Antibody variants against 50S ribosomal protein L29

A phenylalanine on a loop ends the target sequence, 50S ribosomal protein L29, and stands out in an otherwise mostly helical binding site. The binder is an antibody Fv. Nothing here is measured: every structure and outcome is a computed prediction.

Target: MQIKTNELIEILKNSRTHSLERIKALEINLFKYKQLNTKPPQQLTERIAKHKKKIKTIITLEDELKQSNQENWKF

Starting design: VH: EVTLKESGPALVKPTQTLTLTCTFSGFLLFFFILGVGWIRQPPGKALEWLANIYWDDDKVYNPSLKNRLTISKDTSKNQVVLTMTNMDPVDTATYYCARVFGDRLDVWGQGTMVTVSS VL: DIQMTQSPSSLSASVGDRVTITCLASEDIRSWLAWYQQKPGKAPKLLIYAADKLQSGVPSRFSGSGSGTDYTLTISSLQPEDFATYYCQQSFDEILTFGGGTKVEIK

Here is the predicted structure of the unmutated complex.
């Protein structure tokens, strides 16, 4: 199976958009714990960190793909 | 041609642990948005997602089953393994593995029927 | 957790009819929704992803629409091979949740 470079970039953009939207939703919940002066669940902060790391990785990959001469990728 | 195939026992006794293996071909699990998921379907009933595992070993489980499920991969063998503990007759279902591609399950295995009975 | 309510649970329609199937999420899923077709004895097949994007190889009579909590699968002109059960599935919260399914029967 082959995927065109521009299709792969769009898949990565969609994944980055998902992670950004997830961070916004999770940070609203985090803010509620801060307003109540209560400790947020560790899982909440871990999920936010995971999405932030995922976004950084995706941005690097998008930049590398935009600079690549390769038109097709095998998956 | 991406393919996945489920293998494991067709019959399991109550309380036993089920181990299912998904063997896949036609793709490499080397990209973090690629993964393998497990879904089950009791006869005549709806689909129920069980777990996903991704290239970077990130794992997500159905919260209602989290304490019973373990998912792992062996990328050198193109295999993903699901373990489900303390099987019960209500767990009787067809078990599918499928490729996770971003936000979707784009290729499915044929499924394997698992019956849980004394 | 996000719950998906699918309606109707079953329907009967004639060849050539326009068929709509509805999926309601318990909270905003930001269009992170897929539709699957399953024929008896077969594995599900992906039709639509991201609410409105057609999977490669799927006939153009299938379309998806909606946003927020309300989503719809439409078959513009029902064909005999469209007899199947249809499932929606959300992925917004990284947990995959399926609807209860809609069985489409051809009159």
């Amino acid at each position: 199976m082959q995927i065109k470079t521009n299709e792969l970039i769009e898949i990565l953009k969609n994944s980055r958009t998902h992670s950004l939207e997830r961070i916004k939703a999770l940070e609203i919940n985090l803010f509620k714990y801060k307003q109540l002066n209560t400790k947020p669940p560790q899982q909440l902060t871990e999920r936010i960190a995971k999405h932030k790391k995922k976004i950084k990785t995706i941005i690097t990959l998008e930049d590398e793909l935009k600079q690549s001469n390769q038109e097709n990728w095998k998956f | 041609e991406v393919t996945l195939k489920e293998s494991g026992p067709a019959l399991v006794k109550p309380t036993q642990t089920l181990t299912l293996t998904c063997t896949f071909s036609g793709f490499l699990l080397f990209f973090f948005i690629l993964g393998v998921g497990w879904i089950r379907q009791p006869p005549g009933k709806a689909l129920e997602w069980l777990a996903n595992i991704y290239w970077d070993d990130d794992k997500v489980y159905n919260p209602s089953l989290k304490n019973r499920l373990t998912i792992s991969k062996d990328t050198s063998k193109n295999q993903v393994v699901l373990t489900m503990t303390n099987m019960d007759p209500v767990d009787t279902a067809t078990y599918y593995c499928a490729r996770v591609f971003g936000d979707r399950l784009d290729v499915w295995g044929q499924g394997t029927m698992v019956t849980v009975s004394s | 957790d996000i719950q998906m309510t699918q309606s109707p649970s079953s329907l009967s329609a004639s060849v050539g009819d326009r068929v709509t199937i509805t999926c309601l999420a318990s909270e905003d899923i930001r269009s992170w929704l897929a539709w699957y077709q399953q024929k008896p004895g077969k594995a599900p097949k992906l039709l639509i992803y991201a609410a409105d994007k057609l999977q490669s190889g799927v006939p153009s009579r299938f379309s998806g629409s909606g946003s927020g909590t309300d989503y719809t699968l439409t078959i513009s002109s029902l064909q005999p091979e469209d007899f199947a059960t249809y499932y929606c599935q959300q992925s917004f919260d990284e947990i995959l949740t399926f609807g209860g399914g809609t069985k489409v029967e051809i009159k």

Numbering runs sequentially along each chain. Binder residues are labelled heavy or light, and unlabelled residues, such as that Phe75, are the target's. Each step is compared with the parent, the best design so far.

Step 1 makes heavy L28S in CDR-H1 and heavy F101Y in CDR-H3. The leucine grazes Phe75, and the phenylalanine rests on Ile3 and Ile11. The variant's predicted affinity stays about level, and the parent is kept. The serine still grazes Phe75, while the tyrosine holds only Ile11. New CDR-H1 contacts may offset those lost.

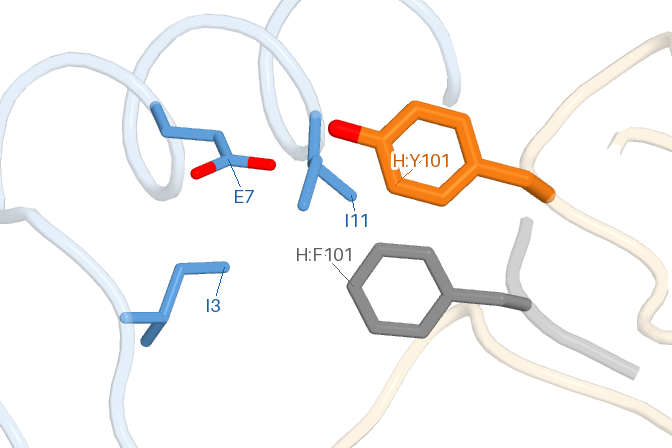
Heavy F101Y near Ile3, Glu7 and Ile11, with the old side chain gray, the new one orange and target residues blue. The close-ups each come from a single predicted structure, whose polar contacts are dashed; the description keeps to bonds found in a majority of the models.

Step 2 combines heavy D58Q (CDR-H2), light W32L (CDR-L1) and light S91H (CDR-L3). The aspartate forms a salt bridge with Lys50, the tryptophan covers Asn14 and His18 and hydrogen-bonds to Glu21, and the serine brushes His18. Modeling suggests that the binder loses affinity. No reliable pose emerges, so blaming the missing charge or ring is only an inference.

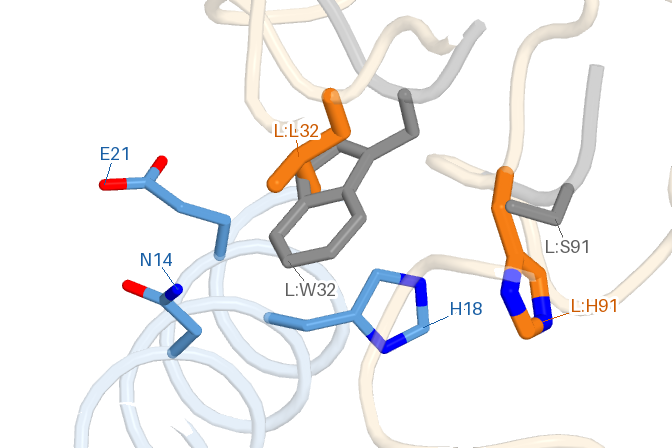
Light W32L and S91H beside Asn14, His18 and Glu21.

Step 3 brings heavy G26M, light W32Q and light E94W. The glycine skims Met1 and Phe75, and the tryptophan sits as before. The glutamate, in CDR-L3, pairs with Arg22 and Arg47 and hydrogen-bonds to His51. After these mutations, the binder is expected to bind more loosely. Its placement is uncertain, but a neutral tryptophan cannot replace two salt bridges.

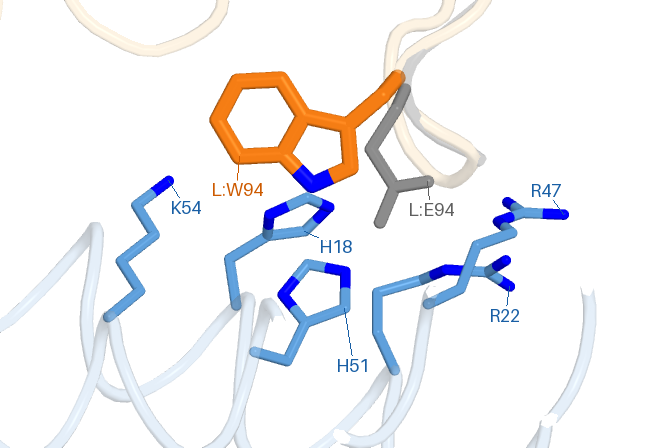
Light E94W laid onto the parent's pose, near Arg22, Arg47 and His51.

Step 4 makes heavy L28P, V60I and G102F. The leucine grazes Phe75, while the CDR-H2 valine and CDR-H3 glycine have no steady partner. The predicted direction for binding is upward, and this variant becomes the parent. Heavy Phe102 now lies against Ile11, Asn14 and Ser15, and light Arg30 gains a salt bridge to Glu21. A ring covering more helix surface is the likeliest reason, although the proline could also help by stiffening its loop.

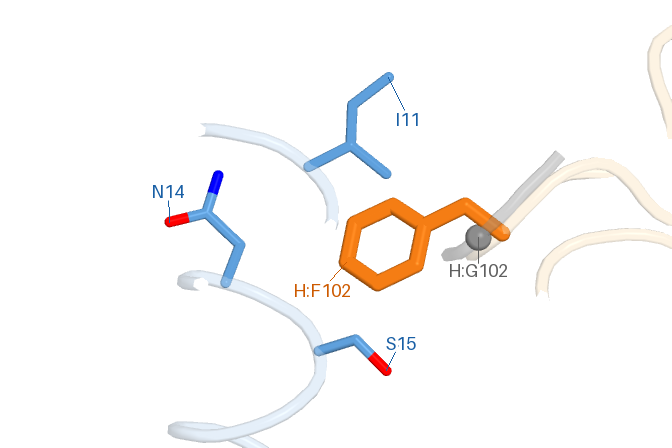
Heavy G102F beside Ile11, Asn14 and Ser15.

Step 5 pairs heavy R99F with heavy F101L, both in CDR-H3. The arginine just reaches Met1 and Phe75, and the phenylalanine contacts Met1, Ile3 and Ile11. Swap these in and the model gives a stronger binder, which becomes the parent. Heavy Phe99 settles on Phe75, while heavy Leu101 has no steady contact. Heavy Phe102 trades Ile11 for His18, and light Trp32 gains Asn14 and Thr17, so the benefit may come from neighbours resettling.

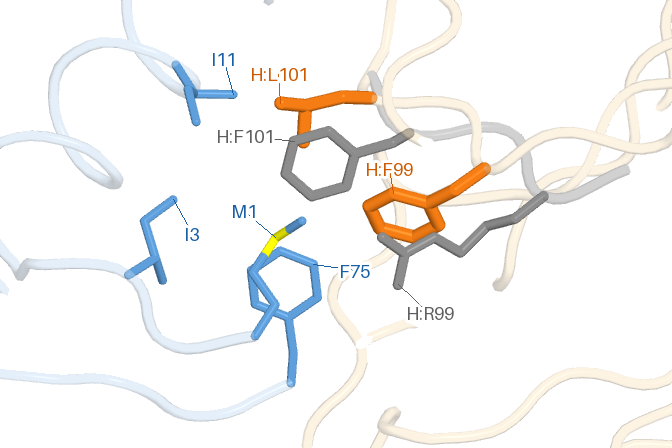
Heavy F101L and R99F with Met1, Ile3, Ile11 and Phe75.

Step 6 makes heavy I60L, heavy F99R and light S31N. The isoleucine brushes Arg47, the phenylalanine rests on Phe75, and the serine has no stable partner. The variant is predicted to be affinity-enhancing and becomes the parent. The restored heavy Arg99 also lies against Phe75, so that contact needs no aromatic ring. The other two positions gain no contacts, leaving the improvement unexplained.

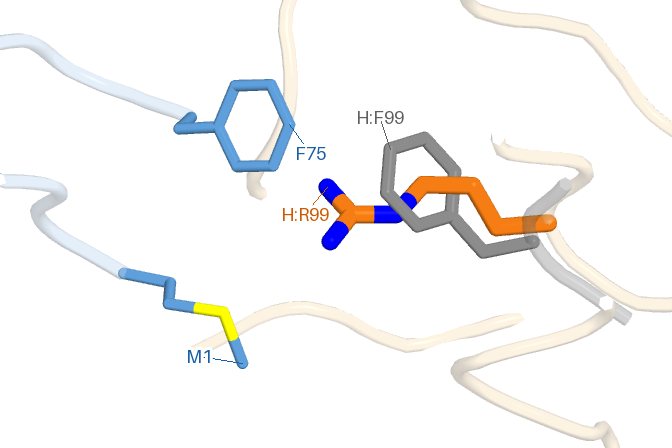
Heavy F99R near Met1 and Phe75.

Step 7 tries heavy F32R with light F92Y and D93F. Heavy Phe32 lies across Lys54, Thr57 and Ile58. Light Phe92 touches Ala25 and makes a backbone hydrogen bond to His18, and light Asp93 skims Arg22. Predicted affinity sinks below the parent's. The new arginine contacts Thr57 and Leu61 and pairs with Glu64, the tyrosine adds a hydrogen bond to Arg22, and light Phe93 remains marginal. These polar gains may not repay the lost hydrophobic cover on Ile58.

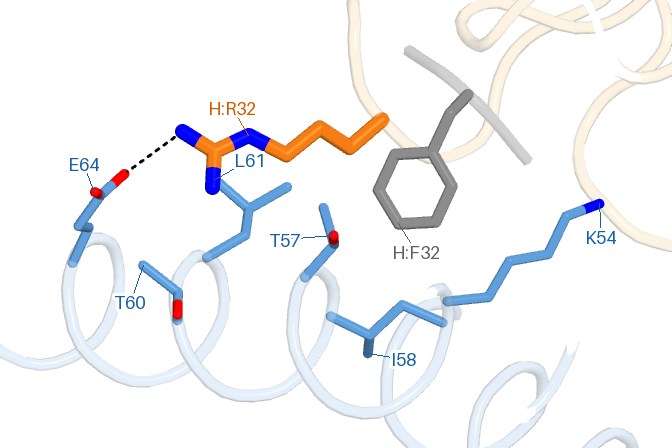
Heavy F32R among Lys54, Thr57, Ile58, Leu61 and Glu64.

Step 8 makes heavy D58W and R104M. In this parent the aspartate pairs with Arg47 and leans on Lys50, while the CDR-H3 arginine grazes Ile11. Modeling suggests a large loss of affinity. The binder shifts, with the tryptophan on Lys50 and the methionine on Met1. Removing an acid from a basic patch probably hurts, and heavy Arg104 may support its loop's shape.

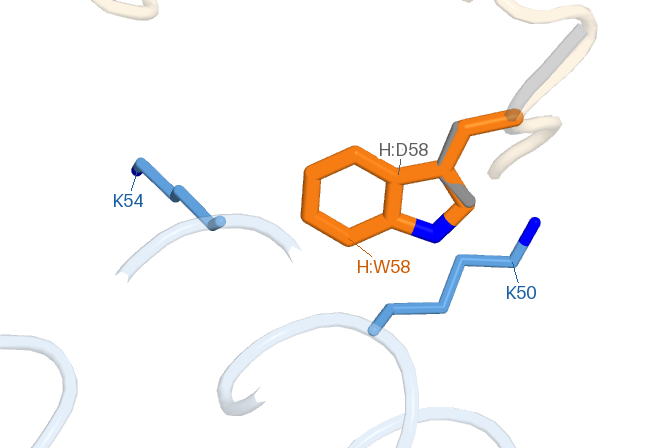
Heavy D58W near Lys50 and Lys54, with the parent laid onto the new pose.

Step 9 combines heavy F31Y and R104V. The CDR-H1 phenylalanine sits against Leu8, and the arginine grazes Ile11. Afterward, the binder is expected to bind far more loosely. The pose moves, and neither new residue keeps a steady contact. A hydroxyl may be unwelcome beside Leu8, or CDR-H3, which loses several contacts, may need its arginine.

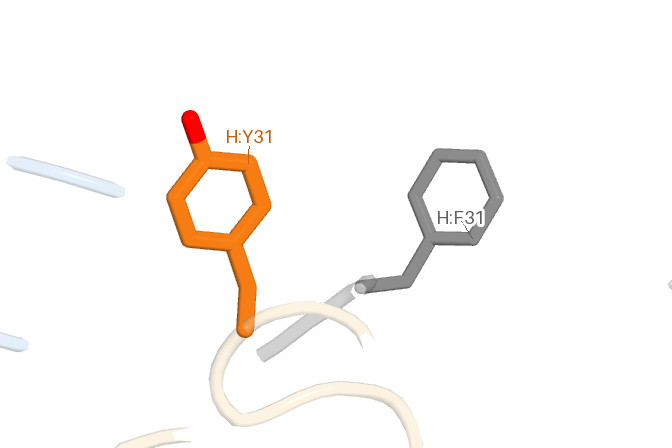
Heavy F31Y, with the parent laid onto the new pose and no target residue close enough to draw.

Step 10 brings heavy D58Y, heavy L60A and light E94K. Both acids pair with Arg47, which the leucine brushes, and the glutamate also holds Arg22 and His51. The computed direction for binding is sharply downward. There is no dependable pose, but removing two negative charges and adding a positive one near target arginines plausibly turns attraction into repulsion.

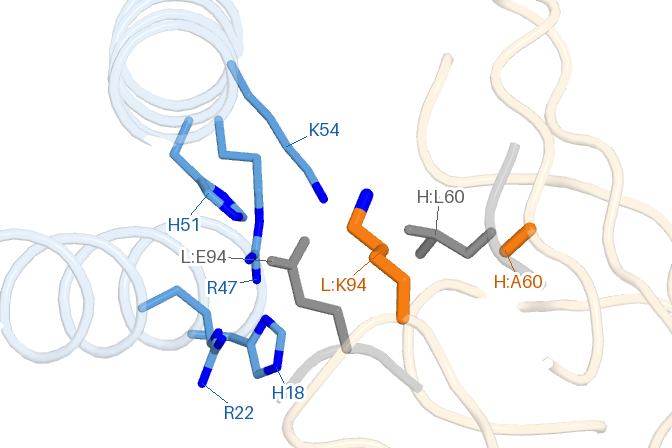
Light E94K and heavy L60A near Arg22, Arg47 and His51.

Step 11 makes light R30N, S91L and E94D. The arginine pairs with Glu21, the serine has a backbone hydrogen bond to His18, and the glutamate spans Arg22, Arg47 and His51. Swap these in and the prediction is a much weaker binder. The leucine keeps the backbone bond, but the asparagine hardly reaches Glu21 and the aspartate holds only Arg47. Two lost salt bridges are the likely cost.

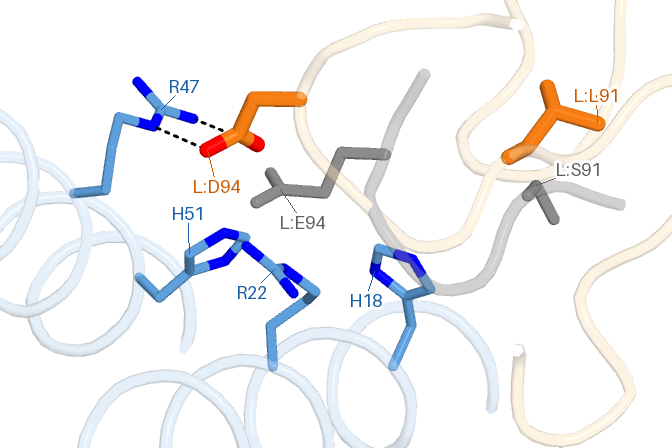
Light E94D and S91L with His18, Arg22, Arg47 and His51.

Step 12 tries heavy F32P, L60I and F102R. The first phenylalanine covers Lys54, Thr57 and Ile58, the leucine brushes Arg47, and the second phenylalanine covers Asn14, Ser15 and His18. The variant is modelled as affinity-lowering. In a shifted pose, the proline meets Leu12, the isoleucine meets Arg47, and the arginine touches His18 and pairs with Glu21. The new salt bridge apparently cannot make up for two missing rings.

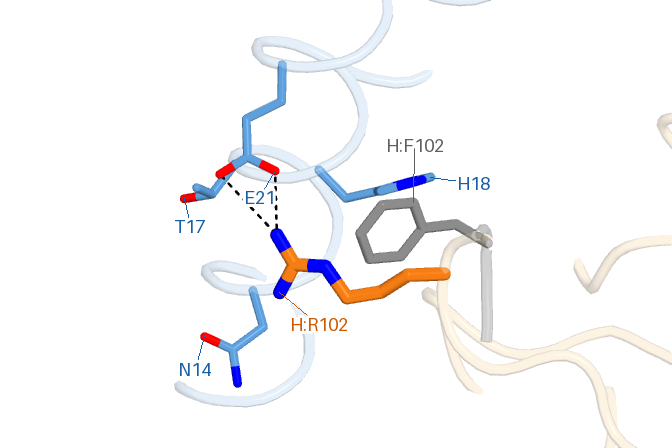
Heavy F102R near Asn14, Thr17, His18 and Glu21, with the parent laid onto the new pose.

Step 13 makes heavy I33L, D56S and F102V. The isoleucine lightly touches Ile11, Leu12, Ser15, Lys54 and Ile58, the aspartate has no steady partner, and the phenylalanine covers Asn14, Ser15 and His18. Predicted affinity falls below the parent's. The leucine packs more fully, and the valine keeps all three partners. The cost may lie in valine's smaller surface, or in heavy Asp58 losing its bridge to Arg47.

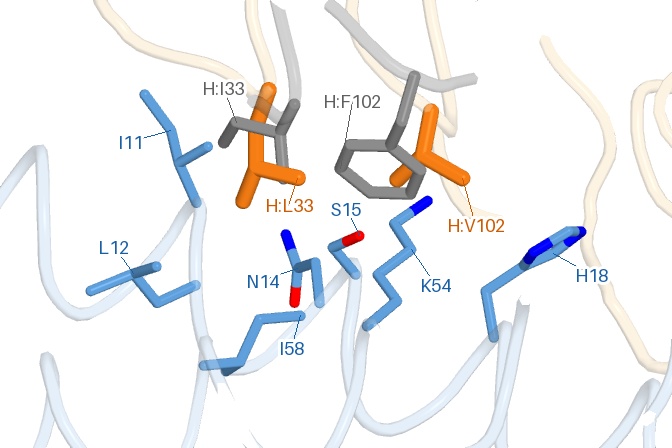
Heavy I33L and F102V near Ile11, Leu12, Asn14, Ser15, His18 and Ile58.

Step 14 pairs heavy R104W with light E94D. The arginine grazes Ile11, and the glutamate spans Arg22, Arg47 and His51. Modeling suggests that the binder loses a great deal of affinity. The tryptophan finds no stable contact, and the aspartate keeps Arg47 and His51 but misses Arg22. Being one methylene shorter, it probably cannot reach both arginines, though the heavy mutation may share the blame.

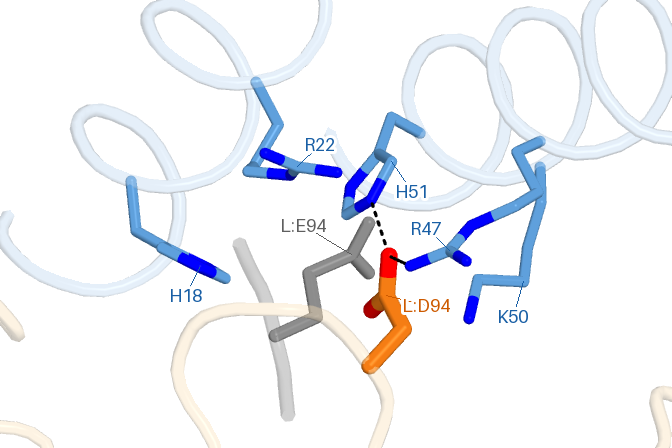
Light E94D near Arg22, Arg47 and His51.

Step 15 combines heavy L34I with light N31S and D93I. The CDR-H1 leucine rests on Phe75, the asparagine has no steady partner, and the aspartate skims Arg22. After these mutations, the binder is predicted to bind more loosely. Light Ile93 contacts Arg22 and light Ser31 stays free, but heavy Ile34 hardly reaches Phe75, which heavy Arg99 and Leu101 also release. Isoleucine's branch near the backbone may disturb that cluster.

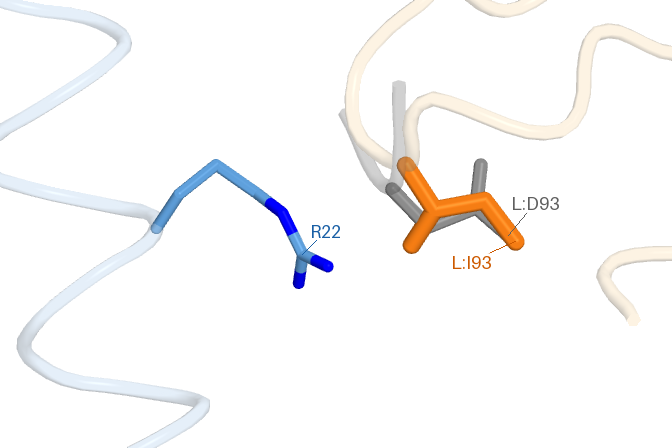
Light D93I beside Arg22.

The best design is the one from step 6, predicted to bind far better than the start. It carries heavy L28P, V60L, F101L and G102F, plus light S31N.

Final design: VH: EVTLKESGPALVKPTQTLTLTCTFSGFPLFFFILGVGWIRQPPGKALEWLANIYWDDDKLYNPSLKNRLTISKDTSKNQVVLTMTNMDPVDTATYYCARVLFDRLDVWGQGTMVTVSS VL: DIQMTQSPSSLSASVGDRVTITCLASEDIRNWLAWYQQKPGKAPKLLIYAADKLQSGVPSRFSGSGSGTDYTLTISSLQPEDFATYYCQQSFDEILTFGGGTKVEIK

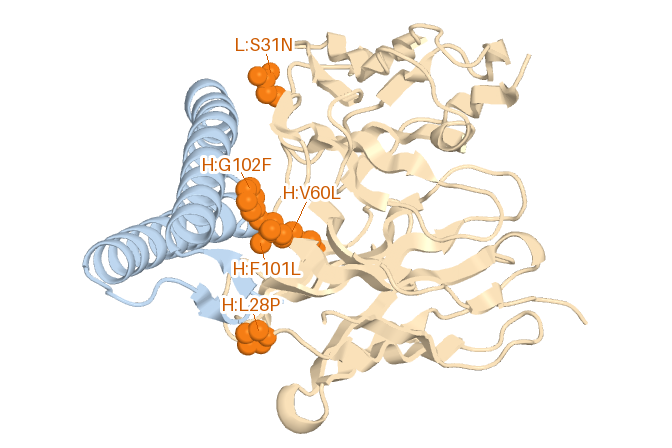
The final complex, with the target pale blue, the binder pale orange and side chains that differ from the start as orange spheres.

Since every step changes several residues, lessons about single positions remain inferences. The predictions favor acids facing the target's basic patch: glutamate at light 94, long enough to reach Arg22 and Arg47, and aspartate at heavy 58. Along the helix from Asn14 to Glu21, they favor rings at heavy 102 and light 32, with arginine at light 30. Heavy Phe31 and Phe32 cover hydrophobic Leu8 and Ile58, while heavy Pro28, Leu34, Arg99 and Leu101 gather around Phe75.

The predictions disfavor shortening or reversing the acid at light 94, trading interface rings for charged or smaller side chains, and loosening the Phe75 cluster. They also favor keeping heavy Arg104: it makes little contact, yet every variant that replaces it fares far worse.